# Shaping a Minibinder for Ribosomal Protein bS6

The starting design is a helical minibinder of 75 residues that lies across the strands of its target, small ribosomal subunit protein bS6 from an unclassified member of Candidatus Omnitrophota.

Target sequence: MEKYEGMLIVRPRLSEEDREKITKKIEQLITQEGGKVKNFQLWGERKLAQEIKKEKKGLYYLFHFSAEPQTIDKIRKGCRLEENILRLLIVRM

Starting binder sequence: QSFEEFLKFMESQPVDEANLNRFKKYFKLYKKLKNGEFDEEDKKDLVGMDEDEAKETLEDMMSAMQEEYEEKLSQ

Here is the predicted structure of the unmutated complex.
């Protein structure tokens, strides 16, 4: 088990329900593989350094979890087709 | 204000060592990616991420971290 910090940036103006679908999906991908989610914190809407998918701003989340390293690849694959995700950064702490 | 200058500002503040260490780690990864110095040990820190995408996302992350920190100071 390694400890990770993730930054999730999604399209602005998503409903709370649509945002929750994305955060729950990531949590489930982590827990399916025996990982544990510590928190998921909404930071808020902030500018992007570069326009992504025609968006100039994104809605930023910070989250922490523990998982086996191979879980990270599964999270990325499970999120690959998620149109509403602008960026997903996962850093081993 | 550049992120490097922001880190120097944080070092001059009352103890916030946990955030400072996190922010320094992200800046170090970003500099290595930008300078072409990103090695196999560094890849363990950014698992499964394309290097160009990682660089761009670290720019977004560092900007957001600075803004979040500064908002907390204004509270």
């Amino acid at each position: 088990m390694e400890k990770y910090e993730g930054m999730l940036i999604v399209r602005p103006r998503l409903s709370e329900e649509d945002r929750e679908k994305i955060t729950k999906k990531i949590e489930q991908l982590i827990t399916q593989e025996g990982g544990k989610v510590k928190n998921f914190q909404l930071w808020g809407e902030r500018k992007l350094a570069q326009e992504i998918k025609k968006e100039k701003k994104g809605l930023y989340y910070l989250f922490h979890f523990s998982a086996e390293p191979q879980t990270i690849d599964k999270i990325r694959k499970g999120c690959r087709l998620e149109e509403n995700i602008l960026r997903l950064l996962i850093v081993r702490m | 204000q550049s992120f490097e200058e922001f880190l120097k500002f944080m070092e001059s503040q009352p103890v916030d060592e946990a955030n400072l260490n996190r922010f320094k780690k992200y800046f170090k990864l970003y500099k290595k990616l930008k300078n072409g110095e990103f090695d196999e040990e560094d890849k363990k820190d950014l698992v499964g991420m394309d290097e160009d995408e990682a660089k761009e996302t670290l720019e977004d992350m560092m900007s957001a971290m600075q803004e979040e920190y500064e908002e907390k100071l204004s509270q």

The binder's helix 4 supplies much of the interface, covering target M7, W43, Y60 and L89 and forming salt bridges with target R46 and R87. Helix 2 meets target E5, while helix 3 and the following loop run past target R92, I72 and R76.

Every structure and outcome here is a computed prediction, not an experimental measurement. Each round makes replacements in the parent, the best design up to that point.

## The loop and helix 4

Round 1. Is the V47→W/E56→I/E67→Q variant predicted to be a stronger binder?

Result: No, it is predicted to be weaker. In the loop, W47 spreads over target P69, Q70, I72 and D73, but the helix 4 replacements give up salt bridges to target R87 and R46. Those losses may outweigh the added packing, though no replacement is tested separately. The starting design remains the parent.

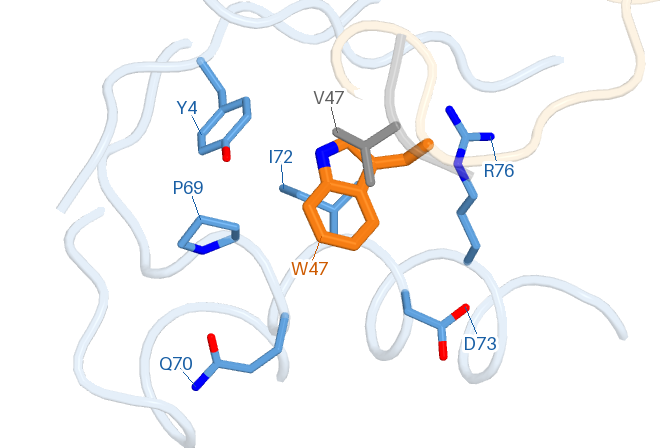
V47→W is shown near target P69, Q70, I72 and D73, with the old side chain gray, the new one orange and target residues blue. Throughout, dashed lines are the polar contacts of just the one model drawn; the text goes by what most predictions agree on, which may be fewer bonds.

Round 2. If L58→F/M65→F were adopted, would it be worth keeping?

Result: No, predicted binding declines. On helix 4, F58 reaches target V91 as well as L89, and F65 rests against target W43 as the methionine does. Binder L46, however, loses its contact with target V91. The rigid rings may fit this surface less comfortably than the side chains they replace.

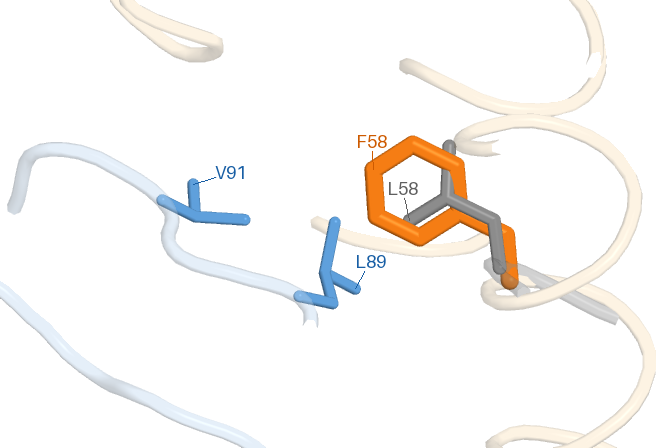
L58→F is shown beside target L89 and V91.

Round 3. Which word fits the predicted binding of D60→N/M61→I: stronger or weaker?

Result: Stronger, and this variant becomes the parent. In helix 4, N60 keeps the hydrogen bond to the backbone of target A49, adds one to that of Q50, and bonds to target Y60 through its own backbone. I61 touches target L89 as well as M7. A neutral amide can both donate and accept hydrogen bonds, which plausibly suits the target loop, while isoleucine suits the nonpolar strand surface. Either or both could be responsible.

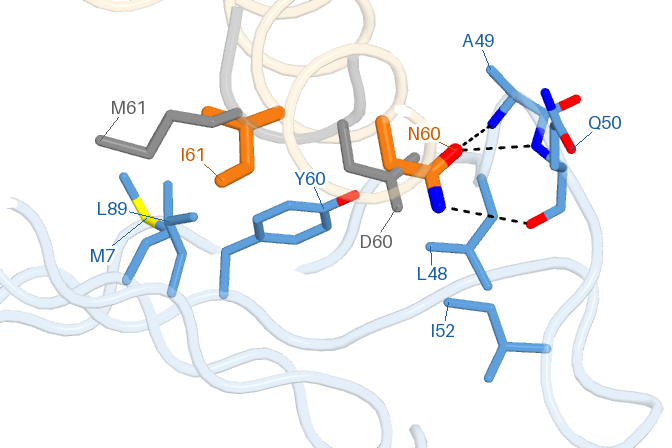
D60→N/M61→I is shown among target M7, A49, Q50, Y60 and L89.

Round 4. Does E68→M improve the binder's modelled affinity?

Result: Yes, modelled affinity improves, and M68 is carried forward. Late in helix 4, the glutamate leans only on target R46, whereas methionine also reaches target W43. A flexible, nonpolar side chain probably helps by covering part of the tryptophan ring.

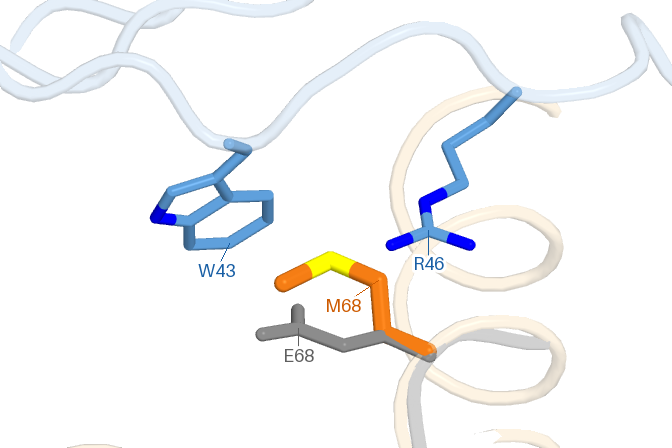
E68→M is shown next to target W43 and R46.

## Helix 3 and the strand-facing surface

Round 5. Is D45→E/V47→P/M68→E something we would regret ordering?

Result: Not really; predicted binding is about the same, and the parent stays. E45 in helix 3 preserves the backbone hydrogen bond and salt bridge with target R92. P47 adds packing against target Y4 and I90, while E68 gives up target W43. A gain in the loop may offset the loss of the methionine.

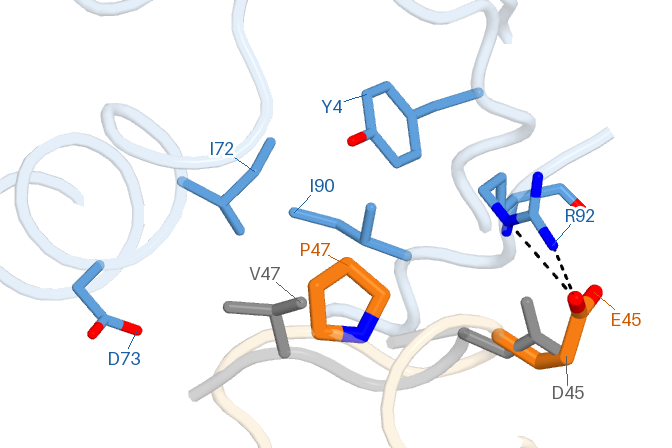
D45→E/V47→P is shown with target Y4, I72, I90 and R92.

Round 6. If we make N60→D/I61→F/M68→E, do we lose predicted affinity?

Result: Yes, predicted affinity falls sharply. D60 gains a salt bridge to target R87 but loses the hydrogen bonds to target Q50 and Y60, and E68 no longer reaches target W43. F61 leaves target L89 for I9, W43, Y60 and Y61. Reversing earlier replacements probably costs something, and the bulky ring may disturb the fit despite touching more of the target.

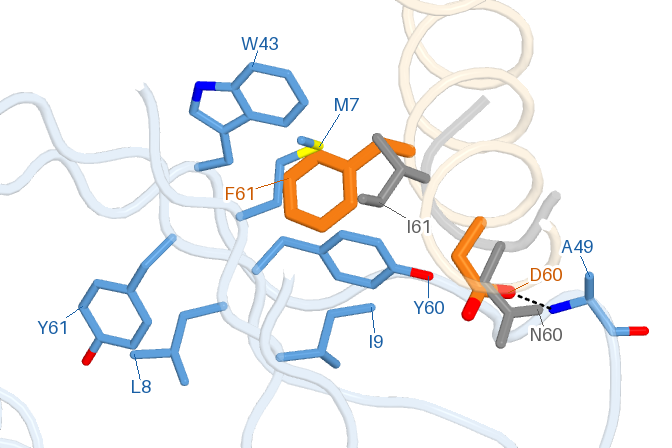
N60→D/I61→F is shown among target M7, I9, W43, A49 and Y60.

Round 7. Is the D45→Y/E71→T variant expected to bind more strongly?

Result: No, it is expected to bind more weakly. Y45 still touches and hydrogen bonds to target R92, but the salt bridge and backbone pairing disappear. Near the end of helix 4, T71 has no lasting contact to replace the salt bridge with target R46. Removing acidic partners from these arginines is a likely cause.

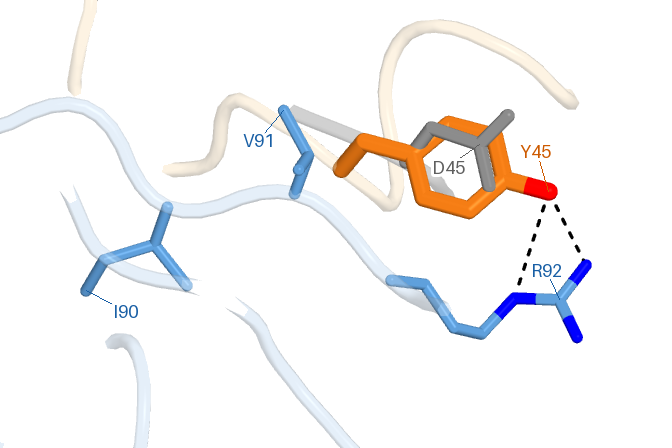
D45→Y is shown beside target I90, V91 and R92.

## Helix 2

Round 8. If K24→R/K25→R were adopted, would it be worth keeping?

Result: Not especially; computed binding barely changes, so the parent stays. Binder position 24 makes no stable target contact with either side chain. At position 25, a hydrogen bond to the backbone of target R92 gives way to a salt bridge with target E5.

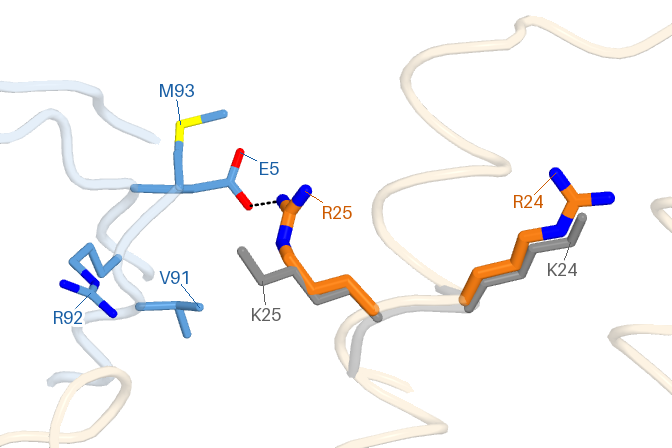
K24→R/K25→R is shown with target E5, V91, R92 and M93.

Round 9. With K25→R alone, is predicted binding stronger or weaker?

Result: Neither; it is predicted to be about equal, and lysine is retained. The arginine again turns from target R92 to E5, suggesting an even trade between polar interactions.

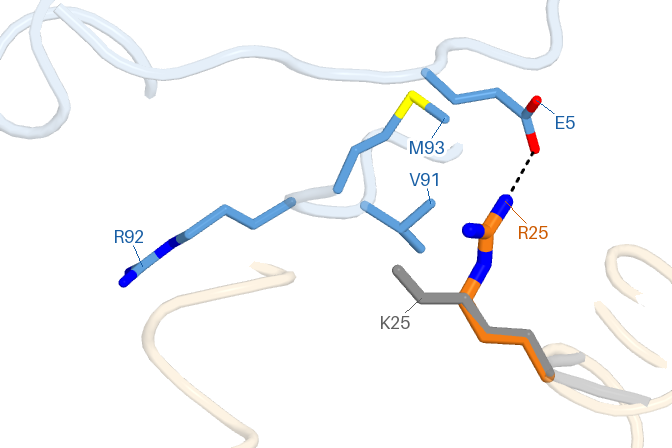
K25→R is shown near target E5 and R92.

## Helix 3 and the following loop

Round 10. Does M49→Q improve modelled affinity for the target?

Result: No, modelled affinity is steady, and the parent is unchanged. Glutamine keeps this loop position against target R76 and L89 and adds a hydrogen bond to the backbone of target L88. Packing lost elsewhere, including binder L46 against target L89, may cancel the benefit.

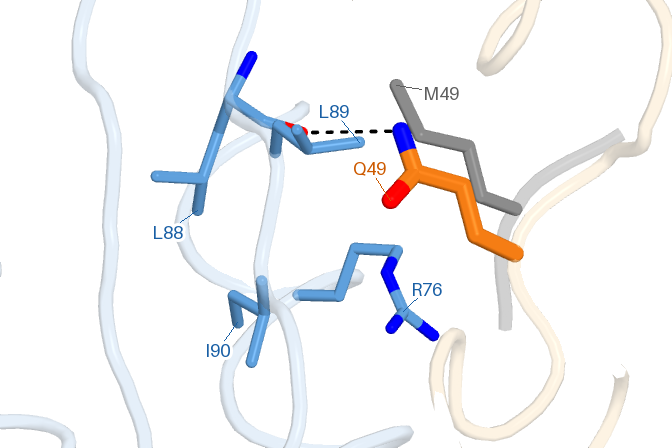
M49→Q is shown with target R76, L88 and L89.

Round 11. Would we regret ordering D45→E?

Result: Not really; expected binding is essentially unchanged, and the parent stays. The longer acid keeps its backbone pairing with target R92 but drops the salt bridge, which therefore seems dispensable here.

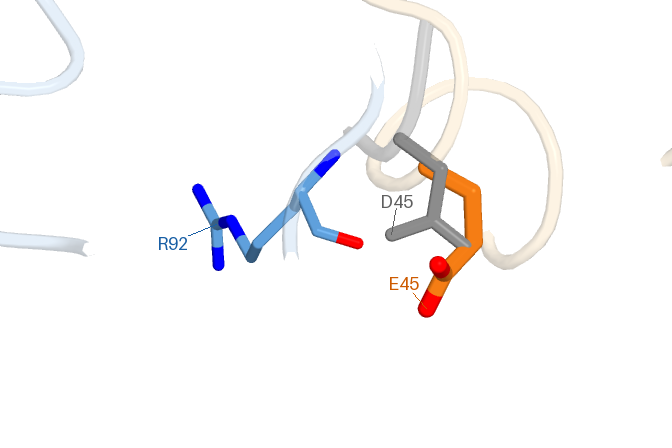
D45→E is shown beside target R92.

Round 12. If we make D45→E/V47→E/M49→Q, do we lose predicted affinity?

Result: No, we are predicted to gain it, and all three replacements enter the parent. E47 keeps valine's contacts with target I72 and R76, packs against target Y4, P69 and R92, and adds a hydrogen bond to Y4 and a salt bridge to R92. E45 and Q49 behave as they do singly. Since neither helps alone, E47 is the likeliest contributor, although it may depend on its companions.

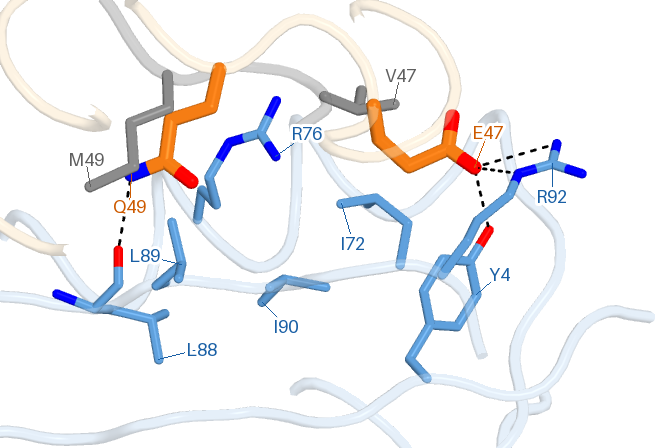
V47→E/M49→Q is shown among target Y4, I72, R76, L88 and R92.

## The flanks of the interface

Round 13. Is the E67→Q variant a stronger binder in the model?

Result: No, it is predicted to bind about as well, and E67 stays. Both side chains on helix 4 lie against target R46 and hydrogen bond to the backbone of target K47, with glutamine also packing against that lysine. The negative charge appears unnecessary in this parent.

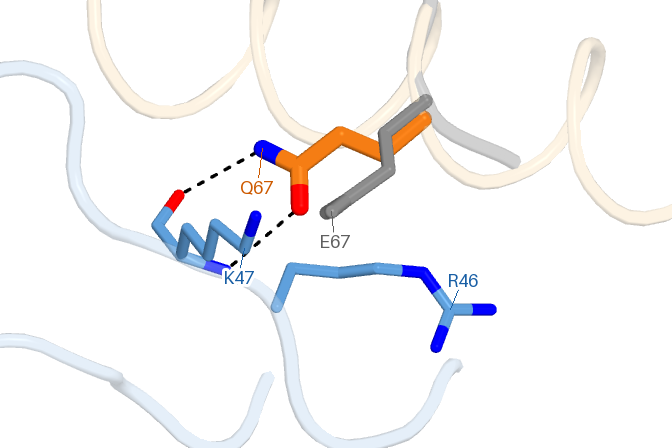
E67→Q is shown next to target R46 and K47.

Round 14. Would Q1→M/K25→R/K31→Q be worth keeping?

Result: Not especially; predicted binding hardly moves, and none is carried forward. Binder positions 1 and 31 have no lasting target contact before or after. R25 stays against target V91 but loses the hydrogen bond to the backbone of target R92, apparently at little cost.

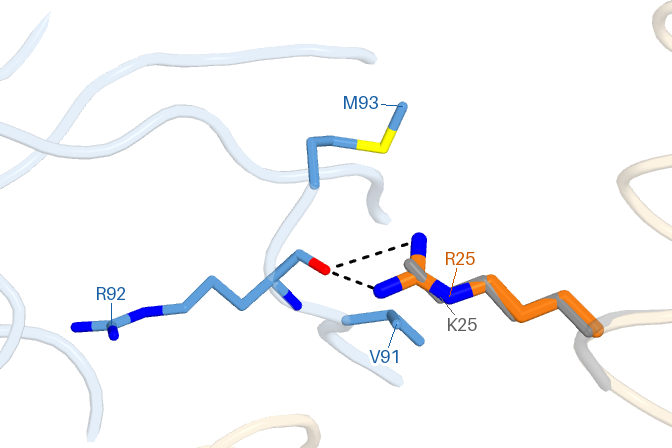
K25→R is shown with target V91, R92 and M93.

Round 15. On the current parent, does K25→R alone make computed binding stronger or weaker?

Result: Neither; computed binding is about equal, so lysine remains. R25 only grazes target V91, R92 and M93, while binder E45 picks up contact with target V91. The exact contacts of position 25 seem to matter little.

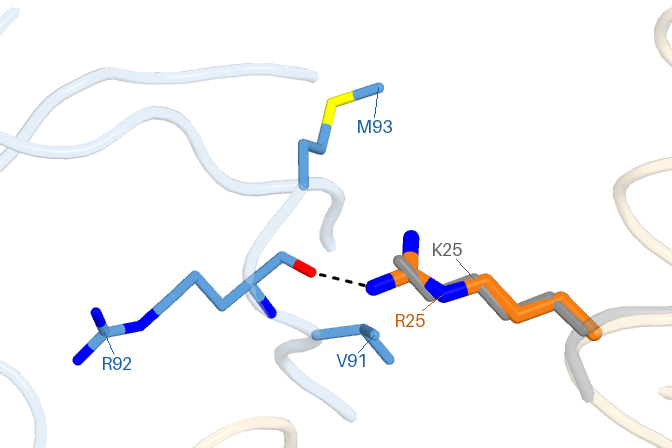
K25→R is shown near target V91, R92 and M93.

## The central patch and its polar rim

Round 16. Does Q49→D/I61→R/E71→Y improve predicted affinity?

Result: No, predicted affinity drops steeply. The binder cannot be placed reliably on the target, so no new contacts are available to explain the drop. In the parent, I61 sits against nonpolar target M7 and L89, where an arginine's charge would probably be costly. The variant also removes the Q49 amide that bonds to target L88 and the E71 acid that pairs with target R46.

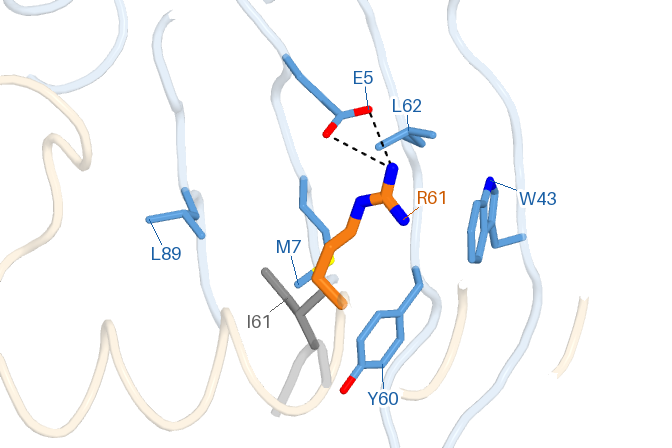
I61→R is shown with target M7, W43, Y60, L62 and L89.

Round 17. Is Y26→I/E45→Q/E47→D something we would regret ordering?

Result: Probably; predicted binding gets much worse. D47 retains only its backbone hydrogen bond to target R76, suggesting that aspartate is too short to reach target Y4 and R92. On helix 2, I26 still touches target M7 but cannot supply tyrosine's hydrogen bond to target E5. Q45 preserves the backbone pairing with target R92, so the other two replacements look more responsible.

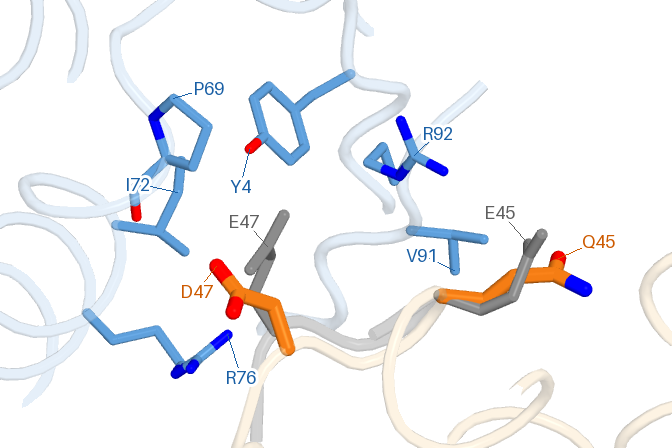
E45→Q/E47→D is shown among target Y4, I72, R76 and R92.

Round 18. If we make R22→Q/L46→K/E53→D, do we lose modelled affinity?

Result: Yes, modelled affinity falls a long way. In helix 2, R22 lies across target W43 and L62 and forms a salt bridge with target E5, whereas Q22 merely brushes them. In helix 3, K46 loses leucine's contacts with target V91 and R76, and neighboring binder E45 loses its backbone pairing with target R92. A new salt bridge from D53 in helix 4 to target R87 apparently cannot compensate.

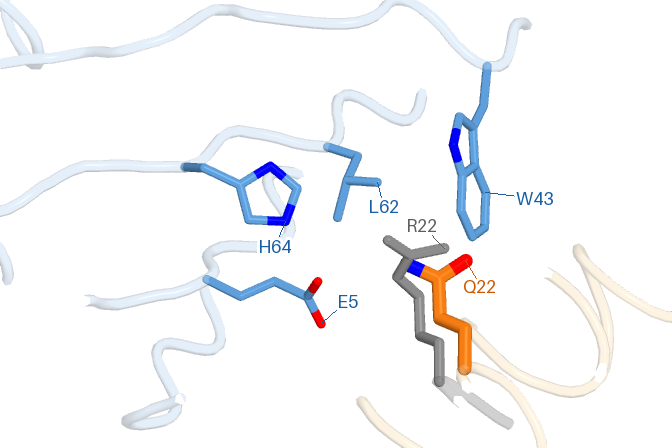
R22→Q is shown near target E5, W43, L62 and H64.

## What the bS6 surface wants

The best design overall comes from round 12 and is predicted to bind far better than the start, with a confidently modelled interface. It carries D45→E/V47→E/M49→Q/D60→N/M61→I/E68→M.

Final binder sequence: QSFEEFLKFMESQPVDEANLNRFKKYFKLYKKLKNGEFDEEDKKELEGQDEDEAKETLENIMSAMQEMYEEKLSQ

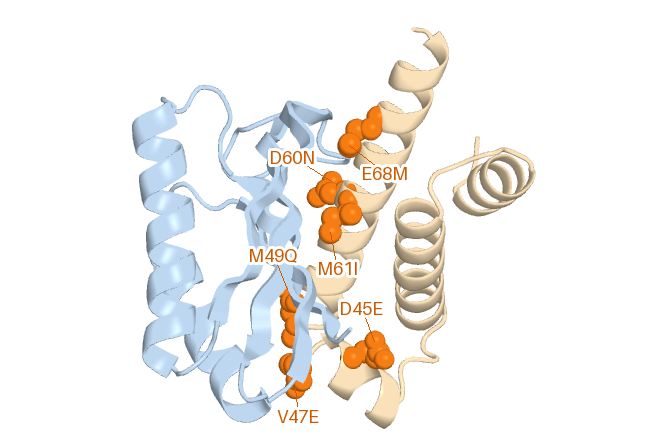
The whole final complex is shown with the target pale blue, the binder pale orange and the side chains that differ from the start as orange spheres.

Along binder helix 4, the predictions favor nonaromatic, nonpolar side chains: L58 and I61 over the target's M7 and L89 patch, and M65 and M68 against target W43. Beside them, they favor an amide at binder position 60 to bond with the backbone of target A49 and Q50.

At the rim, they favor polar partners with enough reach. Binder E47 spans target Y4 and R92, in company with binder E45 and Q49. Binder R22 and Y26 engage target E5, and binder E56 and E71 pair with target R87 and R46. Helix 3 contributes a nonpolar L46 and backbone pairing at position 45, where either acid serves. Binder position 25 tolerates lysine or arginine, and position 67 tolerates glutamine when changed alone.

The predictions disfavor variants with bulky rings at binder positions 47, 58, 61 or 65, positive charge at 46 or 61, a shortened acid at 47, or the loss of those rim partners. Because these replacements come in combinations, each warning is an inference about its position.